Interviewer: The target is the 18 kDa light chain of flagellar outer arm dynein from Chlamydomonas reinhardtii.

Target sequence: MAAKVDIFAANLPNLTDEEMDMCRKAFAMFDKDGSGTIDTKELRTALSALGQNPTEEDMFVMISQVDQDGSRCIEFKEFVRVIQINKQMSAKDADEADTLDAFVALGGNLDKTGRILVDKLRSICEEFELTVNVDRLVKDADRDLNGFLSYDEFRALLS

Starting minibinder: SSPAMRRAMIAKRMRELEVAILKVAGKLVLKEEAGVGENDPEVKALRKELEELDAEYRRVKAMQ

Here is the predicted structure of the unmutated complex.
Amino acid sequence: MAAKVDIFAANLPNLTDEEMDMCRKAFAMFDKDGSGTIDTKELRTALSALGQNPTEEDMFVMISQVDQDGSRCIEFKEFVRVIQINKQMSAKDADEADTLDAFVALGGNLDKTGRILVDKLRSICEEFELTVNVDRLVKDADRDLNGFLSYDEFRALLS
Amino acid sequence: SSPAMRRAMIAKRMRELEVAILKVAGKLVLKEEAGVGENDPEVKALRKELEELDAEYRRVKAMQ
Repeated sequence: MAAKVDIFAANLPNLTDEEMDMCRKAFAMFDKDGSGTIDTKELRTALSALGQNPTEEDMFVMISQVDQDGSRCIEFKEFVRVIQINKQMSAKDADEADTLDAFVALGGNLDKTGRILVDKLRSICEEFELTVNVDRLVKDADRDLNGFLSYDEFRALLS
Repeated sequence: SSPAMRRAMIAKRMRELEVAILKVAGKLVLKEEAGVGENDPEVKALRKELEELDAEYRRVKAMQ
């Protein structure tokens, strides 16, 4: 995405009823005066109560988007959007792990060193009669022209 | 959602499926290189999974 975190993105993942109820409980815990808002200073603690642990960089970006007017007050709907963003970011981290698993299965190393052969990818797709077009996937990824893919080149197949 | 957003979601799904397909295919190749036969239950499960992933990939590709 153009911005690393965009809490107003239209396609954020839906929360289950159980997740939404947990959001309500966590928000109420920090809504000390019953105003319907929590302070931006309490956001990390509230997220931690839900088992989320964003980086300080992620927190800074999220707070700057939610608190554009400097009020330091977060409404419940904004709190829910923050939770949805963190859920999406966790899914992105899982996609990275799946990419690494695939790289290793094809002959790379777990520490992201090593390379995989483009010819091996092609042979595998032909052997199993797969629809995936390896030549399309590697069109701009094999920059050294030797028919190998580094981890970064293999990951670029996702772009 | 907008048409541009629909195209982006389809492209994202196709890439997810491509990675999953390559992962499963790689596991099958490793089993084959280790001499594991086609009747092994794990090999059969992997082949079934690969077939299902490739079929889903074809369905998503047709939505483009």

All structures and outcomes here are computed predictions, not measurements.

What does the binder swap R58T do?

Designer: R58, on the binder's second helix, rests against target T131. The swap is a predicted loss, so the start remains the baseline. Threonine hydrogen-bonds to T131, which may not make up for losing the long arginine side chain.

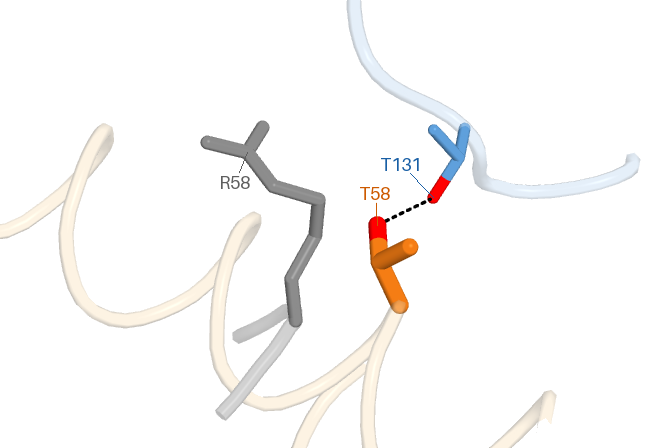
R58T beside target T131, with the old side chain gray, the new one orange and the target's residues blue. In every panel, a dashed line is a polar contact in that particular model; only those that persist from model to model count as bonds in the text.

Interviewer: And E16H, on the first helix?

Designer: E16 has no lasting contact with the target, and predicted binding is unchanged. Histidine finds no partner either, so this position probably matters little.

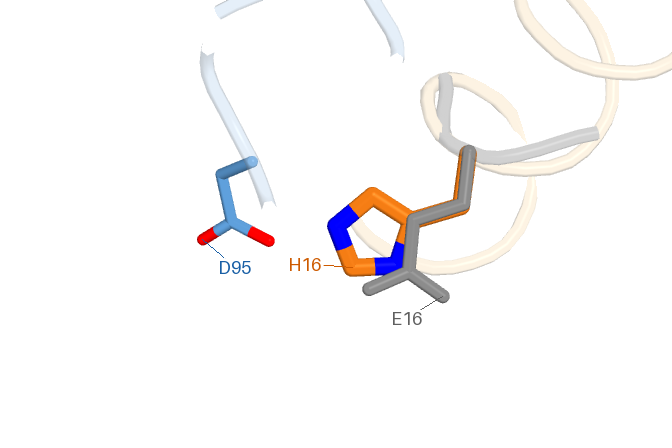
E16H with target D95.

Interviewer: What about V19I?

Designer: V19 touches target L158. Binding is expected to stay level, so valine stays. Isoleucine also reaches target D98, but binder E18 loses its salt bridge to target R136, perhaps cancelling any benefit.

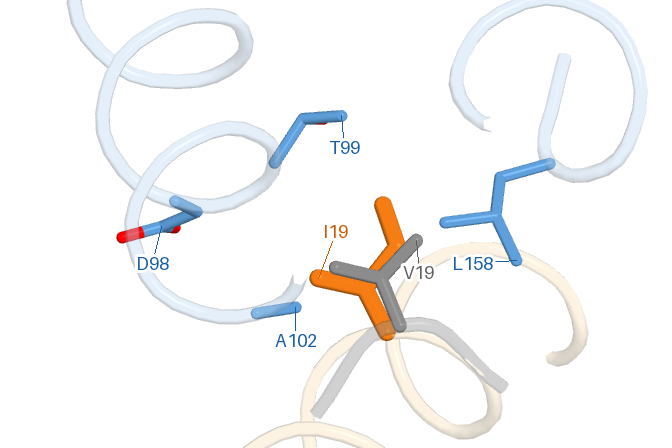
V19I among target D98, T99, A102 and L158.

Interviewer: How does L22I fare?

Designer: L22 only grazes target L121 and C125. The variant is expected to be a stronger binder and becomes the baseline. Isoleucine settles against target L121, L137, F154 and L158. It is the same size as leucine but branches nearer the backbone, a shape that seems to suit this hydrophobic pocket.

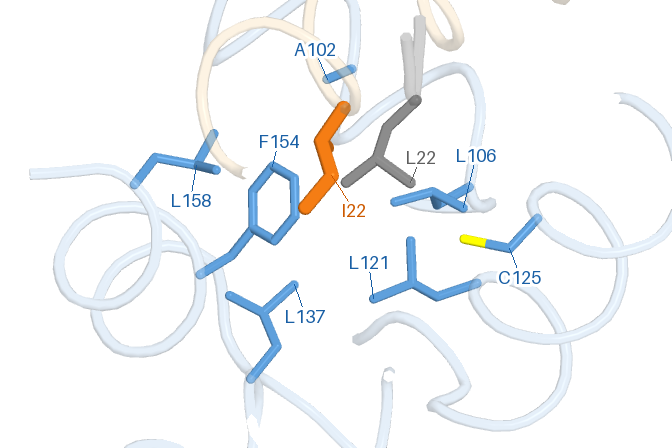
L22I with target L121, C125, L137, F154 and L158.

Interviewer: What happens with V19K+V29F?

Designer: V19 meets target L158, while V29 lies against target A105, I124 and F128. Together the swaps give a predicted loss. Lysine adds a hydrogen bond to the backbone of target S159, and phenylalanine keeps valine's partners. Binder I22 loses target F154, which may contribute, but neither swap can be blamed alone.

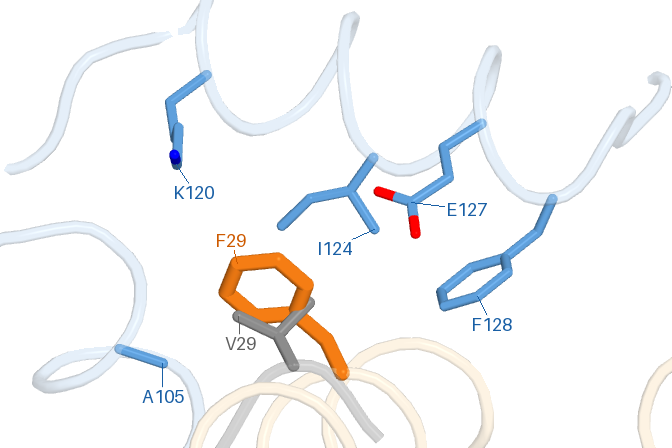
V29F with target A105, I124 and F128.

Interviewer: And R47L?

Designer: R47, on the second helix, just brushes target F128. This version is expected to be a weaker binder. Leucine makes no stable contact, though so small a difference doesn't really explain the result.

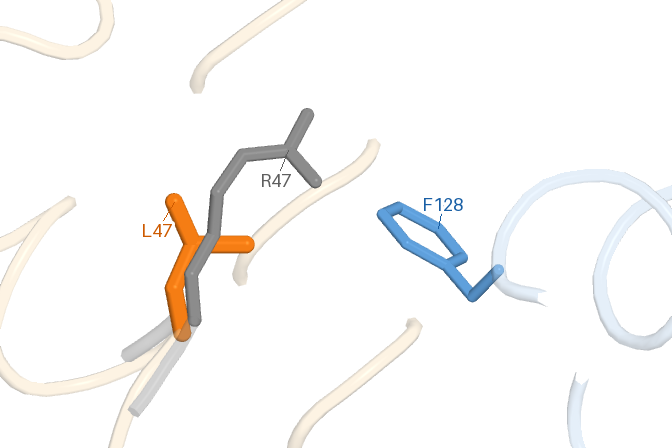
R47L near target F128.

Interviewer: What comes of V19L+V29W?

Designer: The two valines still touch target L158 and the patch of A105, I124 and F128, respectively. No real change in binding is predicted. Leucine adds target L157 and S159, and tryptophan adds K120 and E127, but binder E18 loses its salt bridge. The extra contact may simply trade against that.

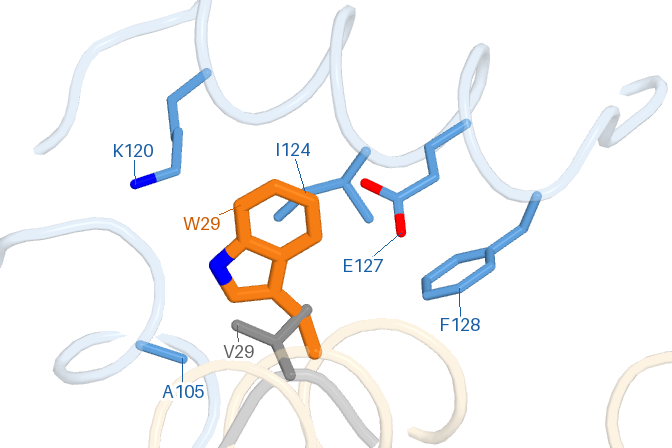
V29W with target A105, K120, I124, E127 and F128.

Interviewer: How about R59K?

Designer: R59, on the second helix, has no steady partner on the target. The prediction stays about the same. Lysine keeps the charge and also stays out of contact, presumably why little changes.

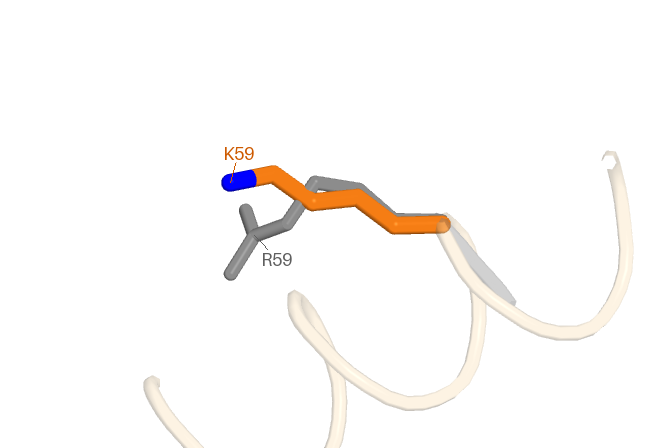
R59K, with no target residue close enough to draw.

Interviewer: The next step is A25V+G26I. What happens?

Designer: A25 touches target F128, and G26 sits just within reach of target A102 and A105. The pair is probably a predicted loss and is dropped. Valine keeps F128, while isoleucine meets target A102 and F154. Binder I22 loses target L137 and F154, so the added bulk may unsettle it, though the swaps can't be separated.

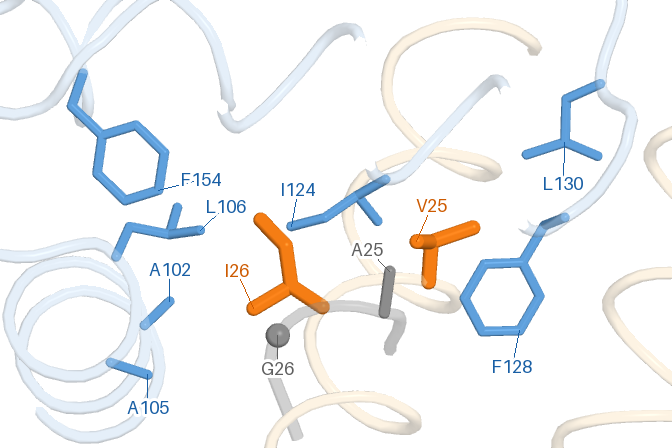
A25V+G26I with target A102, A105, F128 and F154.

Interviewer: And Y57F?

Designer: Y57, on the second helix, leans on target loop residues T131 and V132. Expected binding holds steady, and tyrosine stays. Phenylalanine keeps both contacts, suggesting the hydroxyl is dispensable.

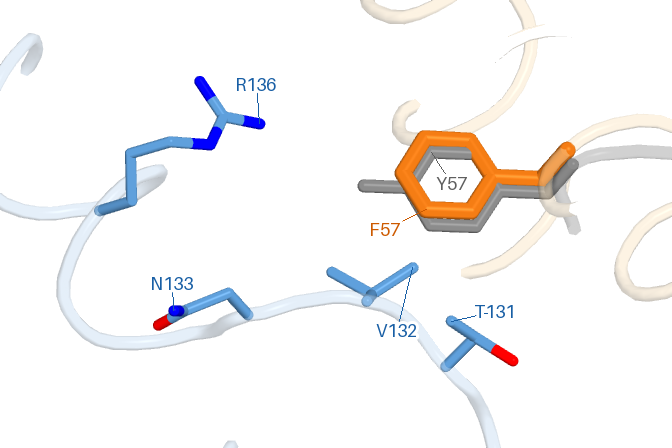
Y57F with target T131, V132, N133 and R136.

Interviewer: What does V19I do with L22I in place?

Designer: V19 again starts against target L158. This time it is a predicted loss. The new isoleucine adds target S159, but binder I22 loses target L137 and F154. Positions 19 and 22 lie a helical turn apart, so a swap that was neutral beside leucine may interfere with isoleucine's fit.

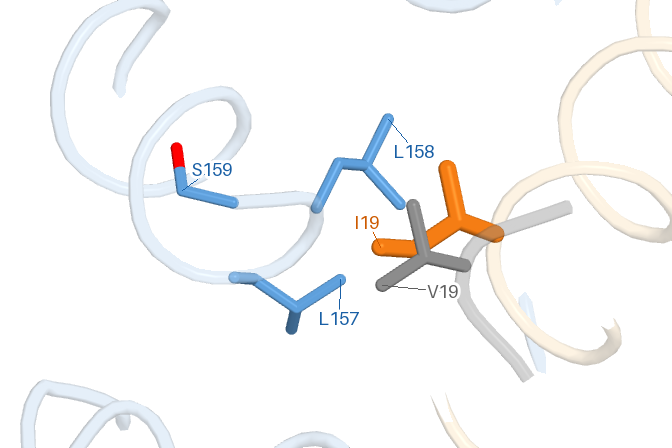
V19I with target L157, L158 and S159.

Interviewer: What about G26F+E33I?

Designer: G26 skims target A102 and A105, and E33 hardly reaches A105. The predicted effect is neutral, so neither swap is kept. Phenylalanine extends to target A102, L106, L121, I124, F154 and L158, and isoleucine meets A105. Meanwhile binder E18 loses its salt bridge, and both it and I22 lose target L137, which may offset the new packing.

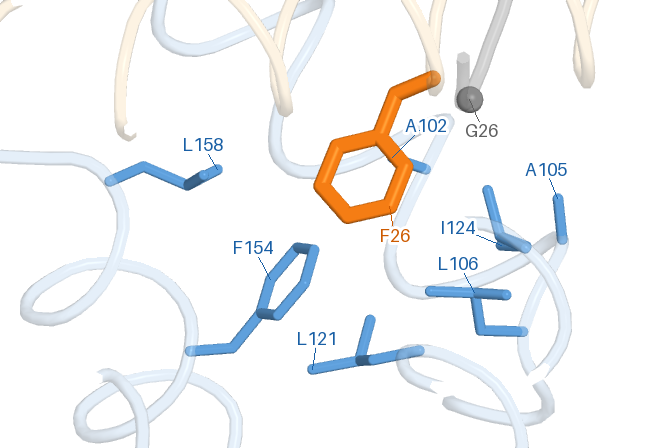
G26F among target A102, L106, L121, I124, F154 and L158.

Interviewer: How does I21Q+Y57F compare?

Designer: Both face the target loop, I21 touching L130 and V132, and Y57 touching T131 and V132. The pair brings a predicted gain and joins L22I in the baseline. Glutamine keeps isoleucine's partners and hydrogen-bonds to both the backbone and side chain of T131, while phenylalanine retains only T131. Binder E18 also gains a hydrogen bond to the backbone of target N133. Since Y57F alone was neutral on the same baseline, glutamine likely drives the gain by satisfying the loop's exposed polar groups.

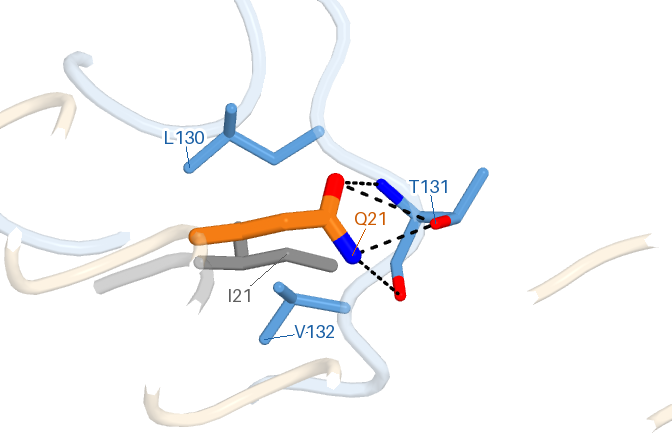
I21Q with target L130, T131 and V132.

Interviewer: And E18Q+G26E?

Designer: E18 touches target V132, bonds to the N133 backbone and pairs with R136, while G26 lightly meets target A102 and A105. The predicted loss is large. No reliable bound arrangement emerges, so there are no new contacts to describe. Removing the salt bridge could hurt, as could pushing a charge into a nonpolar site, but this step can't distinguish them.

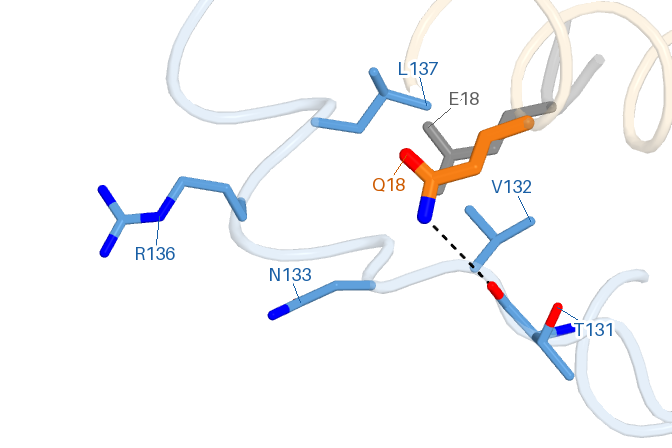
E18Q with target V132, N133 and R136.

Interviewer: What does E32R do?

Designer: E32 sits near target E127, negative beside negative. The variant is expected to be a slightly stronger binder and is carried forward. Arginine forms a salt bridge with E127, plausibly turning repulsion into attraction.

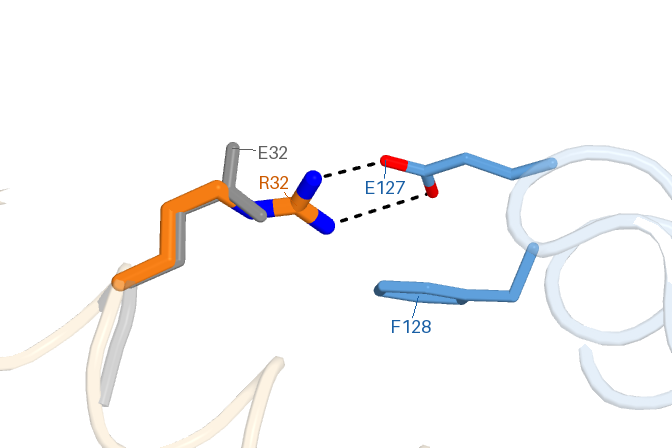
E32R with target E127 and F128.

Interviewer: How about I22W?

Designer: I22 now nestles against target L121, V132 and L158. Tryptophan gives a predicted loss. It reaches target L106, L121, I124, C125 and F154, but the binder shifts, parting its V19 from target L158 and its E18 from the target N133 backbone. The ring is probably too large to fit without displacing the helix.

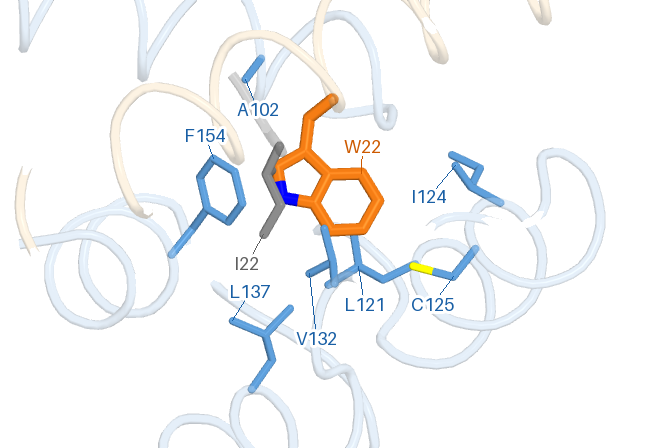
I22W among target L121, I124, C125, V132 and F154.

Interviewer: And G26A?

Designer: G26 has only glancing contact with target A102 and A105. Predicted binding hardly moves, so glycine stays. Alanine rests on A102, while binder E18 loses its salt bridge. There seems to be room for a methyl group, but no net reward.

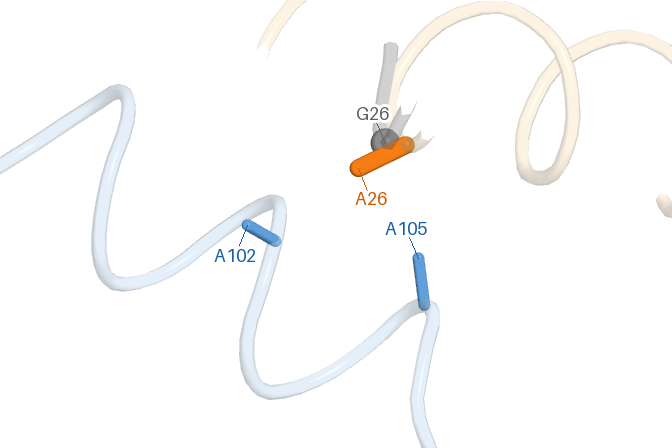
G26A with target A102 and A105.

Interviewer: What happens with R15I?

Designer: R15 touches target L137 and lies near the similarly charged R136. Neither gain nor loss is predicted, and arginine stays. Isoleucine removes the repulsion but scarcely reaches L137, so the effects may cancel.

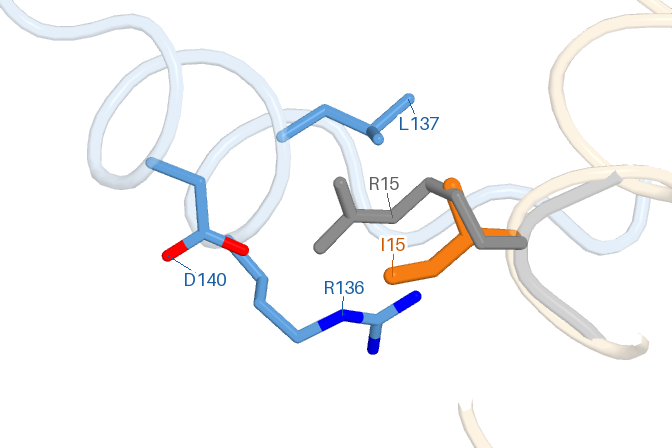
R15I with target R136, L137 and D140.

Interviewer: And Q21V+R47F?

Designer: Q21 lies against target L130 and hydrogen-bonds to T131, while R47 grazes target F128. The result is expected to be a weaker binder. Phenylalanine contacts F128, but valine touches only target V132, and binder E18 loses its links to target N133 and R136. Losing these polar bonds is a plausible cause, although replacing R47 also hurt earlier, so either swap could contribute.

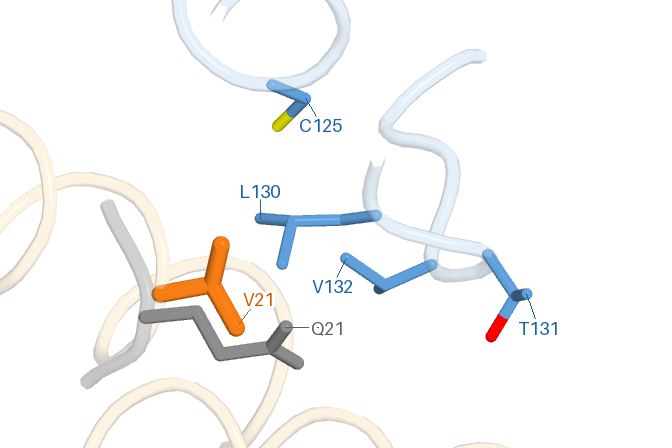
Q21V with target C125, L130, T131 and V132.

Interviewer: Which design ranks best overall?

Designer: The one carrying I21Q+L22I+E32R+Y57F. It is expected to be a far stronger binder than the start, with moderate confidence in its modelled interface.

Final sequence: SSPAMRRAMIAKRMRELEVAQIKVAGKLVLKREAGVGENDPEVKALRKELEELDAEFRRVKAMQ

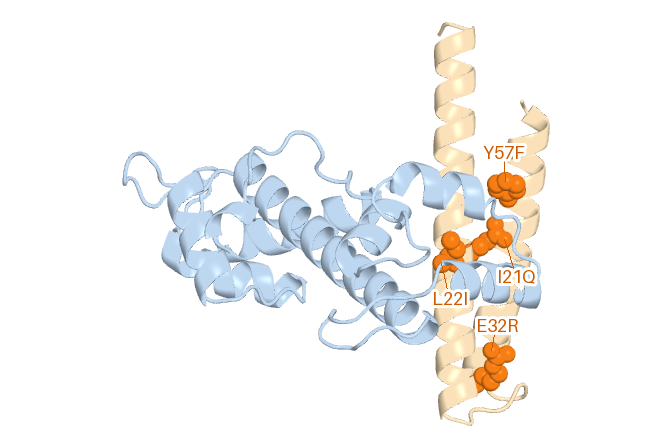
The whole final complex, with the target pale blue, the binder pale orange and side chains that differ from the start as orange spheres.

Interviewer: So what does this target want from a binder?

Designer: The predictions favor a first helix that combines well-fitted nonpolar side chains with specific polar partners. Isoleucine at binder position 22 suits the pocket around target L121 and L158 better than leucine or tryptophan. Binder V19 covers target L158, binder L30 meets target A105, and binder A25, L28, V29 and L50 surround target F128.

For polar contacts, they favor glutamine at 21 to hydrogen-bond with target T131 and, more modestly, arginine at 32 opposite target E127. Glutamate at 18, facing target N133 and R136, looks worth keeping, though it was never changed alone. On the second helix, they favor retaining R47 and R58, with either tyrosine or phenylalanine at 57.

They argue most strongly against neutralizing position 18 while putting an acid at 26. Nor do they reward bulk for its own sake: variants with larger side chains at 19, 25, 26 or 29 often touch more of the target, yet none brings a predicted gain.